# Mutating a minibinder against an ABM domain-containing protein

A glutamine on one helix of the target, an ABM domain-containing protein from Pseudomonadota, was surrounded by a run of consecutive residues from a 63-residue minibinder. Beside it lay a hydrophobic patch of methionine, phenylalanine, valine and leucine, edged by polar side chains. Every effect on binding described here comes from a calculation on a modelled structure, not from a measurement.

Target sequence: MENSMTIKTGQHTFNFSLKVPADKVDEVEASIRDHADFMRDTHSCDDSKIHLVHYYVSRSAELNNMTNPDEGTTGNMLYFINEVYVVPEGIGQHMEAAQVWPGFGTFVNVLSDYGTAHVVDGEVIETM

Starting binder sequence: SEAFKKQLREAKEKGLKPSEVLPGALNFIFSIDKDDPEAFDLLEEYAKKNGLENYLEIVKRKR

Backbone model:
Amino acid sequence: MENSMTIKTGQHTFNFSLKVPADKVDEVEASIRDHADFMRDTHSCDDSKIHLVHYYVSRSAELNNMTNPDEGTTGNMLYFINEVYVVPEGIGQHMEAAQVWPGFGTFVNVLSDYGTAHVVDGEVIETM
Amino acid sequence: SEAFKKQLREAKEKGLKPSEVLPGALNFIFSIDKDDPEAFDLLEEYAKKNGLENYLEIVKRKR
Repeated sequence: MENSMTIKTGQHTFNFSLKVPADKVDEVEASIRDHADFMRDTHSCDDSKIHLVHYYVSRSAELNNMTNPDEGTTGNMLYFINEVYVVPEGIGQHMEAAQVWPGFGTFVNVLSDYGTAHVVDGEVIETM
Repeated sequence: SEAFKKQLREAKEKGLKPSEVLPGALNFIFSIDKDDPEAFDLLEEYAKKNGLENYLEIVKRKR
């Protein structure tokens, strides 16, 4: 079975949302891709590495009016970074593994400069 | 940030592992009330003691 892992209520999360001006998108996406490579190197969907349930990053252009897309976009790009860990210790293991990742400082700067909301150790309350 | 400073003082006394401390450190760095020189001093001390160079650089930038 290719993907037998499912998210369960009570599992621990890292979430971050970003708002990025158009002229910074290339820089930010480069750092996001570097972070994704770090995730692939240090995390797995089995217990051989840091035990991850799900990871994805999504984006969407920021609308001027959420209820009427015909009013256009602001010029900002929105990003949503989502990580769900099998066990509570996964969050700390992720943070410790980042210690030797050369891109870590750049990624933290991206999160600090463009972050709009963060969850360092959240809880899954609904899933299906 | 008082809970995080307490954790850092315990880490100094008991030698808590980075995996136990670092989630709190990032939560502090990203918080809106991170204007707390004592918390930065304690975090810098912990990071130096434990060879956490990436975190030391973040502390220096965010001070």

That glutamine, target Q99, met a binder loop and the start of binder helix 4, whose far end reached target N109 and S112. Binder helix 2 ran from target G92 and E96, past M95, to H118. All mutations were made in the binder, and each mutant was built from, and compared with, the best design so far.

1. R61V, near the end of helix 4, sharply decreased predicted affinity. The arginine had packed against target N109 and hydrogen-bonded to it, whereas the mutant could not be placed reliably on the target. Valine is short, nonpolar and a mediocre helix former, so it probably suited this polar edge poorly.

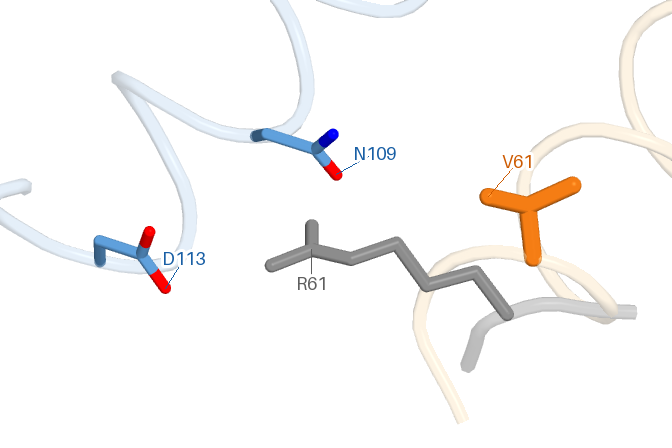
R61V beside target N109 and D113, with the old side chain gray, the new one orange and target residues blue. Each close-up shows one of several predicted models, with close polar atoms joined by dashes; the text goes by what most predictions agree on, which may be fewer bonds.

2. N27Q/L52N ranked far lower than the starting design. N27 in helix 2 had hydrogen-bonded to target H118 and touched target V120, while L52 in the loop had rested on target Q99. Lengthening one side chain and making the other polar left no dependable binding mode, and their separate effects were unresolved.

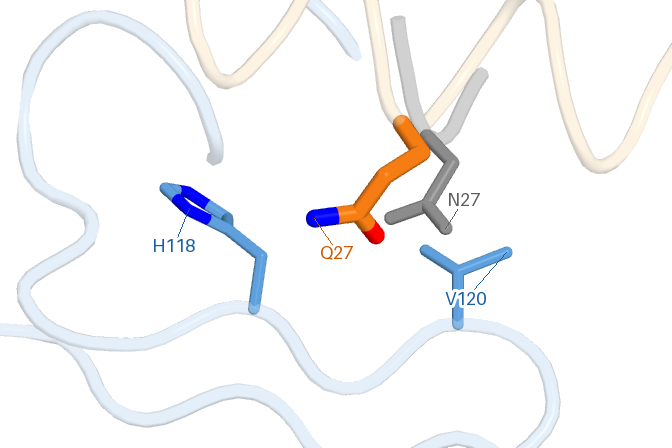
N27Q with target H118 and V120.

3. L52K/Y55F was predicted to weaken binding. It put a charge in the loop beside target Q99 and removed the hydroxyl with which Y55, in helix 4, could bond to the backbone of target M95. The modelled complex was uncertain, so neither change could be singled out.

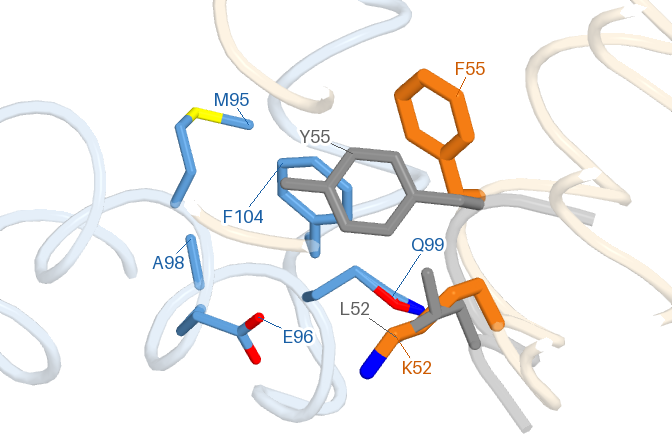
L52K/Y55F with target M95, E96, A98, Q99 and F104.

4. With L22I/E53Q, predicted affinity was lower. L22 in helix 2 had lain against target M95 and E96, and E53 had bonded through its backbone to target Q99. Isoleucine branches closer to the backbone and glutamine removes a charge, but without a trustworthy structure it was unclear which mattered.

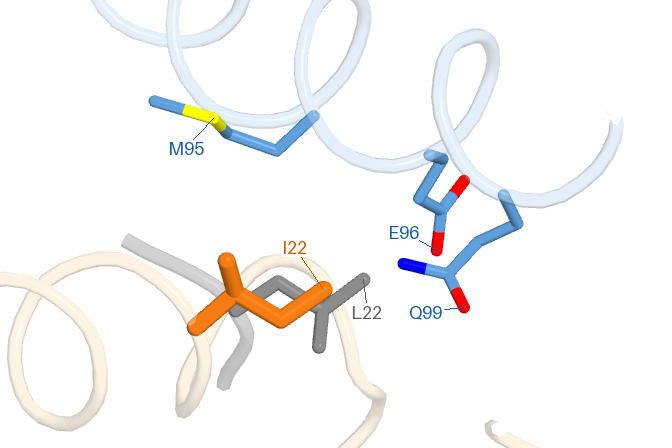
L22I with target M95, E96 and Q99.

5. L52K/R61K came out far behind in the prediction. The lysines replaced the leucine touching target Q99 and the arginine bonded to target N109, and their own contacts could not be established. Both mutants containing L52K had now fallen behind, which cast suspicion on it without isolating it.

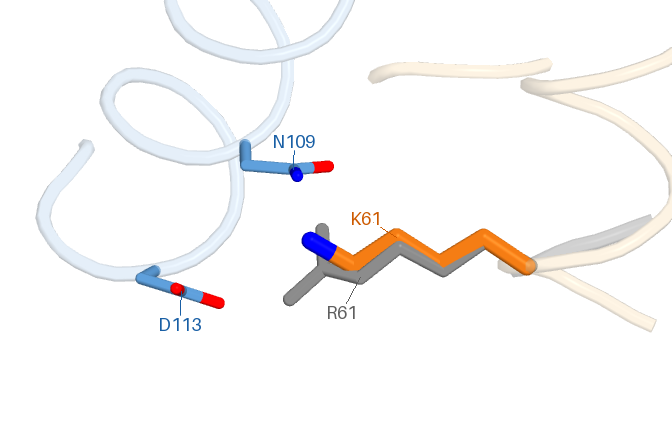
R61K, overlaid on the earlier design's pose, with target N109 and D113.

6. F30Y, in helix 2, caused a large decrease in predicted affinity. The phenylalanine had nestled among target F16, V108, L111 and H118. No convincing arrangement emerged for tyrosine, whose added hydroxyl may have crowded this mostly hydrophobic pocket or been buried without a partner.

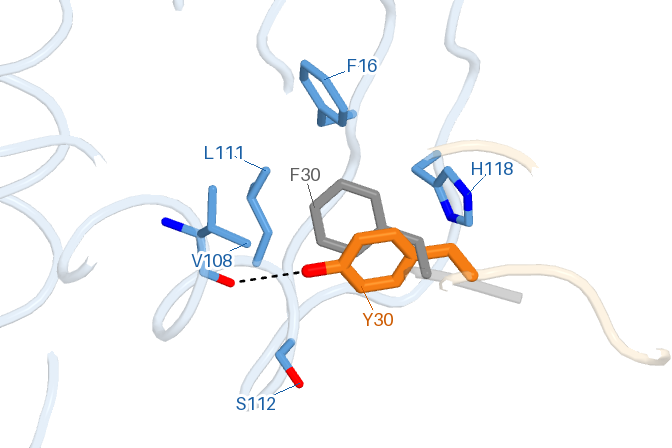
F30Y with target F16, V108, L111, S112 and H118.

7. L52N/K62N ranked lower, leaving the starting design in place. L52 had contacted target Q99, and K62 in helix 4 had hydrogen-bonded to target S112. Asparagine may have been too short to replace the lysine, but the mutant's placement was doubtful and the loop mutation could also have been responsible.

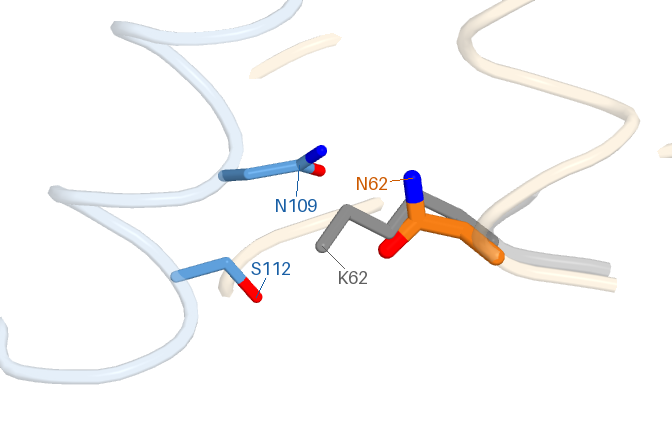
K62N with target N109 and S112.

8. F30L/R61K increased predicted affinity and became the best design so far. L30 kept the contacts with target L111 and H118, and touched target S112 in place of F16 and V108. K61 made no lasting contact, giving up the bond to target N109, while binder I58 gained packing against target G105. Leucine may have fitted the pocket more comfortably than an aromatic ring, although neither mutation was tested alone. Evidently the arginine's hydrogen bond was not indispensable.

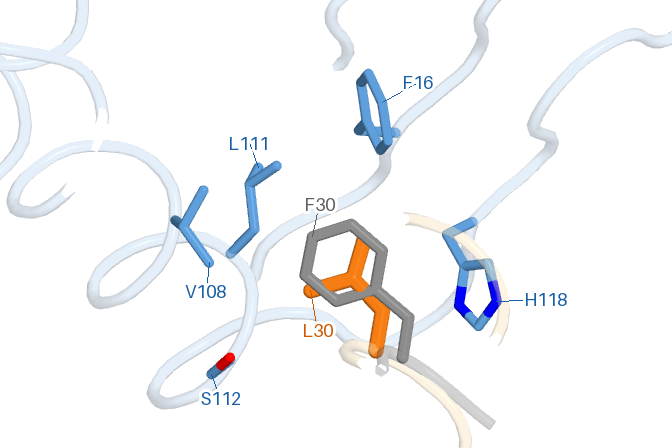
F30L with target F16, V108, L111, S112 and H118.

9. L30R/Y55H was predicted to weaken binding greatly relative to the F30L/R61K design. L30 had packed against target L111, S112 and H118, and Y55 against target M95, Q99 and F104, with a bond to the M95 backbone. The mutant had no well-defined pose. A charge and a smaller, polar ring were plausibly poor matches for these largely hydrophobic surfaces.

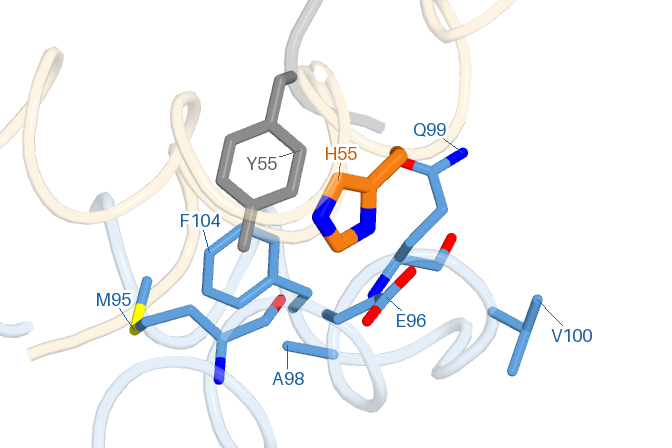
Y55H, overlaid on the earlier design's pose, with target residues including M95, Q99 and F104.

10. S19T/I58L left predicted affinity about the same and was not kept. In helix 2, T19 added target Q93 and E96 to the serine's contact with target G92. In helix 4, L58 stayed on target F104 and V108 but lost G105. Binder L26 shifted from target V120 to V108, and binder G51 gained a backbone bond to target Q99. New contacts did not add up to a higher rank.

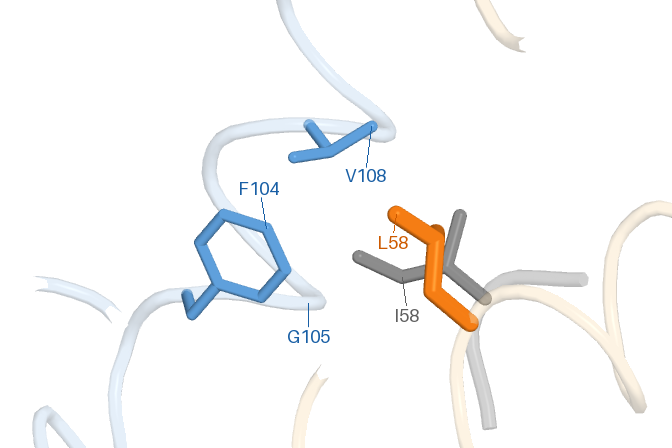
I58L with target F104, G105 and V108.

11. E53N/N54W, at the start of helix 4, came out behind in the prediction. E53 had only grazed target Q99, and N53 found no stable partner. N54, however, had hydrogen-bonded to the backbone of target A98, Q99 and W101. Of these, tryptophan bonded only to Q99, though it added packing on target P102 and G105. Binder Y55 also lost its bond to target M95, and binder I58 lost target F104 and G105. The bulky ring probably disturbed its neighbours while replacing a well-matched small amide.

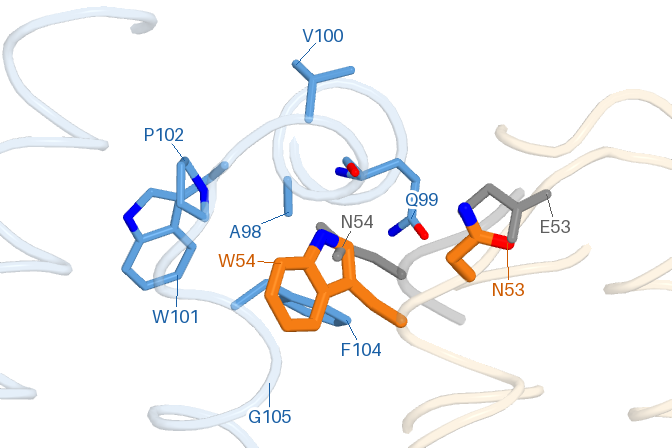
E53N/N54W with target residues including A98, Q99, W101, P102 and F104.

12. I58V/K62H ranked higher, and both mutations joined F30L/R61K in the best design so far. V58 remained on target F104 and V108 without reaching G105. H62 kept the lysine's hydrogen bond to target N109, lost the one to target S112 and gained packing against target V108. The two positions lie about a helical turn apart, so the smaller valine may have complemented the histidine ring, but their contributions were not separated.

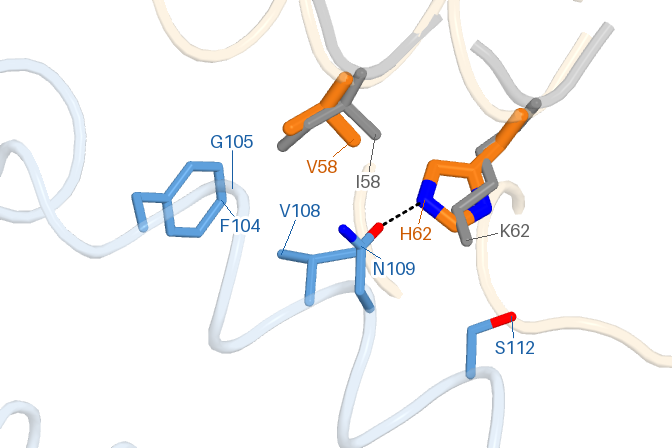
I58V/K62H with target F104, G105, V108, N109 and S112.

13. K34G/E53D made essentially no difference to predicted affinity and was set aside. K34, in a loop, had merely brushed target S112, and glycine made no persistent contact. D53 formed a backbone bond to target Q99, which E53 had scarcely touched. Both side chains appeared peripheral to the interface.

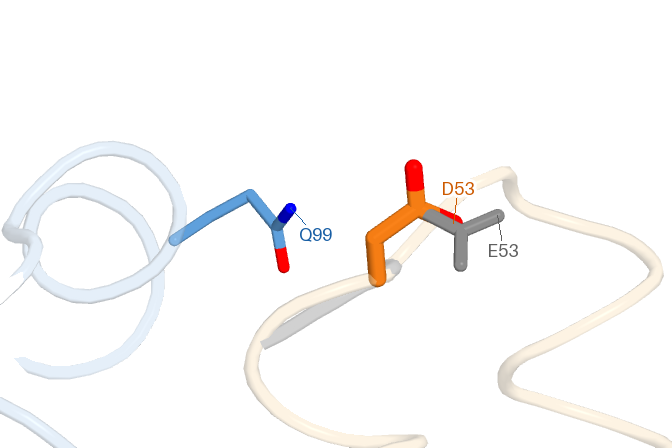
E53D with target Q99.

14. Predicted affinity was much lower for P23V/L26I. These helix 2 residues had covered a largely hydrophobic surface, P23 on target I91, G92 and M95, and L26 on target F14, M95 and V120. Side chains that branch next to the backbone may have spoiled that close fit, though the model was too uncertain to show how.

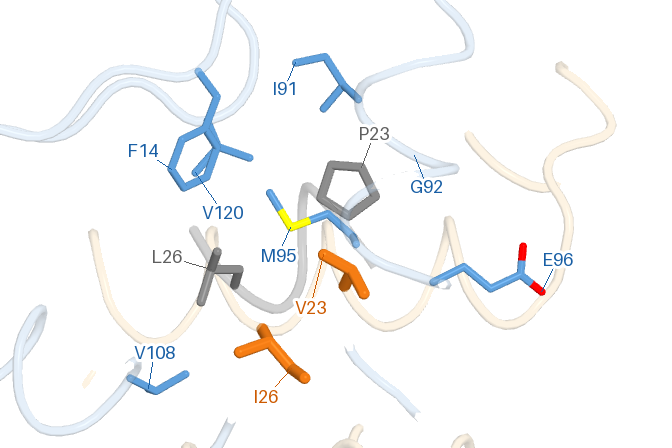
P23V/L26I, overlaid on the earlier design's pose, with target residues including F14, I91, G92, M95 and V120.

15. N27E/H62K ranked about level with the best design so far and was not adopted. E27 reproduced the asparagine's bond to target H118 and its packing on target V120. K62 still bonded to target N109 and exchanged packing on target V108 for a bond to target S112. Both sites seemed to accept other hydrogen-bonding side chains, unless opposing effects cancelled.

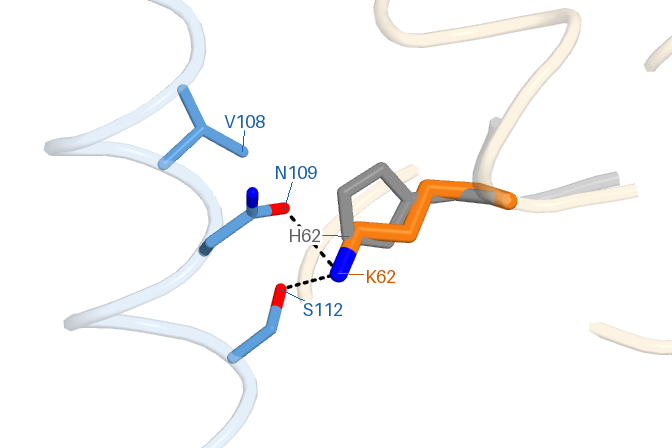
H62K with target V108, N109 and S112.

16. L52N on its own decreased predicted affinity. The asparagine still packed against target Q99 and even hydrogen-bonded to it, and binder L22 also gained contact there. However, binder L26 lost target F14, binder L30 lost target F16, and binder N54 lost its bond to the backbone of target A98. A local gain in the loop apparently came at the expense of the wider fit.

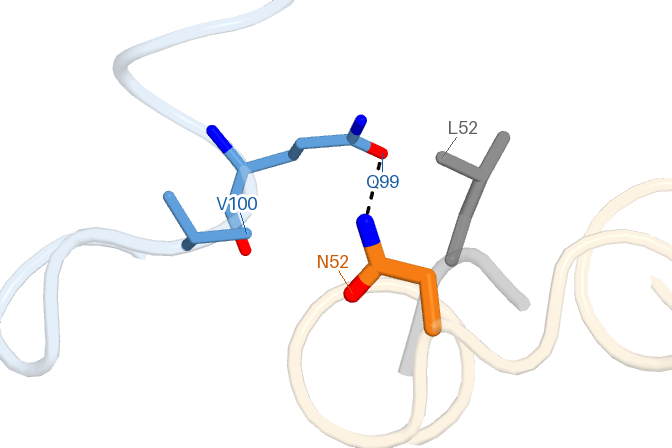
L52N with target Q99 and V100.

17. L22Y/N54H fell far behind in the prediction. L22 had sat against target M95 and E96, and N54 had bonded to the backbone of target A98, Q99 and W101. No reliable complex was obtained. Either ring may have been too large for its site, which at position 54 would agree with the tryptophan mutant.

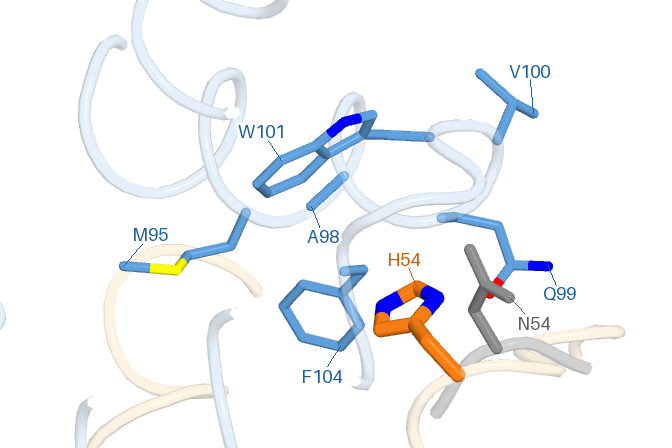
N54H, overlaid on the earlier design's pose, with target residues including A98, Q99, W101 and F104.

18. Y55F on its own was predicted to strengthen binding and was kept. The ring stayed against target Q99 and F104, the bond to the target M95 backbone disappeared, and the backbone of F55 bonded to target Q99. Binder L22 gained contact with that glutamine, while binder L52 lost its packing there and binder N54 lost the bond from its own backbone. Binder P18 also left target E96. These exchanges did not clearly explain the gain; perhaps the hydroxyl's bond had not repaid the cost of removing it from water. The result pointed to L52K as the liability in mutant 3, although the background differed.

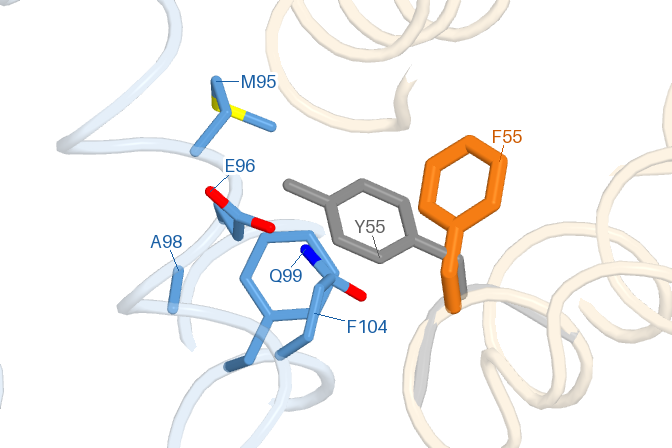
Y55F with target M95, E96, A98, Q99 and F104.

The best design overall carried F30L/Y55F/I58V/R61K/K62H. It ranked far higher than the start, and its interface was modelled with confidence.

Final binder sequence: SEAFKKQLREAKEKGLKPSEVLPGALNFILSIDKDDPEAFDLLEEYAKKNGLENFLEVVKKHR

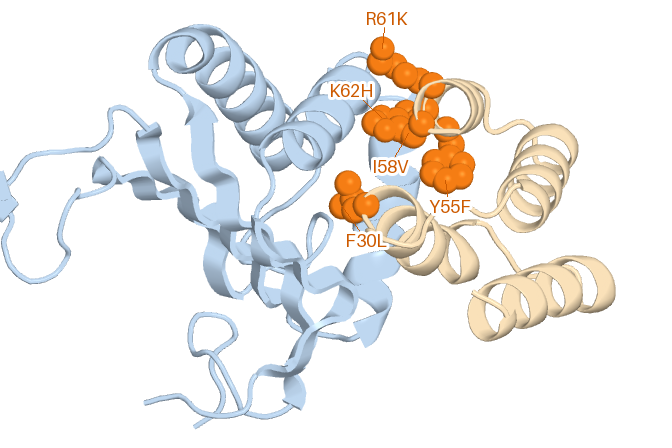
The final complex, with the target pale blue, the binder pale orange and side chains that differ from the start as orange spheres.

Against this target, the predictions favored closely fitting nonpolar side chains over the hydrophobic patch. On binder helix 2, L22, P23 and L26 surrounded target M95, and L30 lay against target L111 and H118. On binder helix 4, F55 and V58 covered target F104, with V58 also reaching target V108. Polar residues were favored around that core: a small amide at binder 54 for the target backbone near Q99, a hydrogen-bond partner at binder 27 for target H118, and histidine or lysine at binder 62 for target N109. Binder 61 fared best with a long, basic side chain and binder 52 with leucine, while binder positions 19, 34 and 53 seemed more tolerant.

The clearest things to avoid in the binder, each tested alone, were tyrosine at 30, asparagine at 52 and valine at 61. With less certainty, because they came in pairs, the predictions also disfavored a positive charge at 30 or 52, rings at 22 or 54, histidine at 55, and branching next to the backbone at 22, 23 or 26.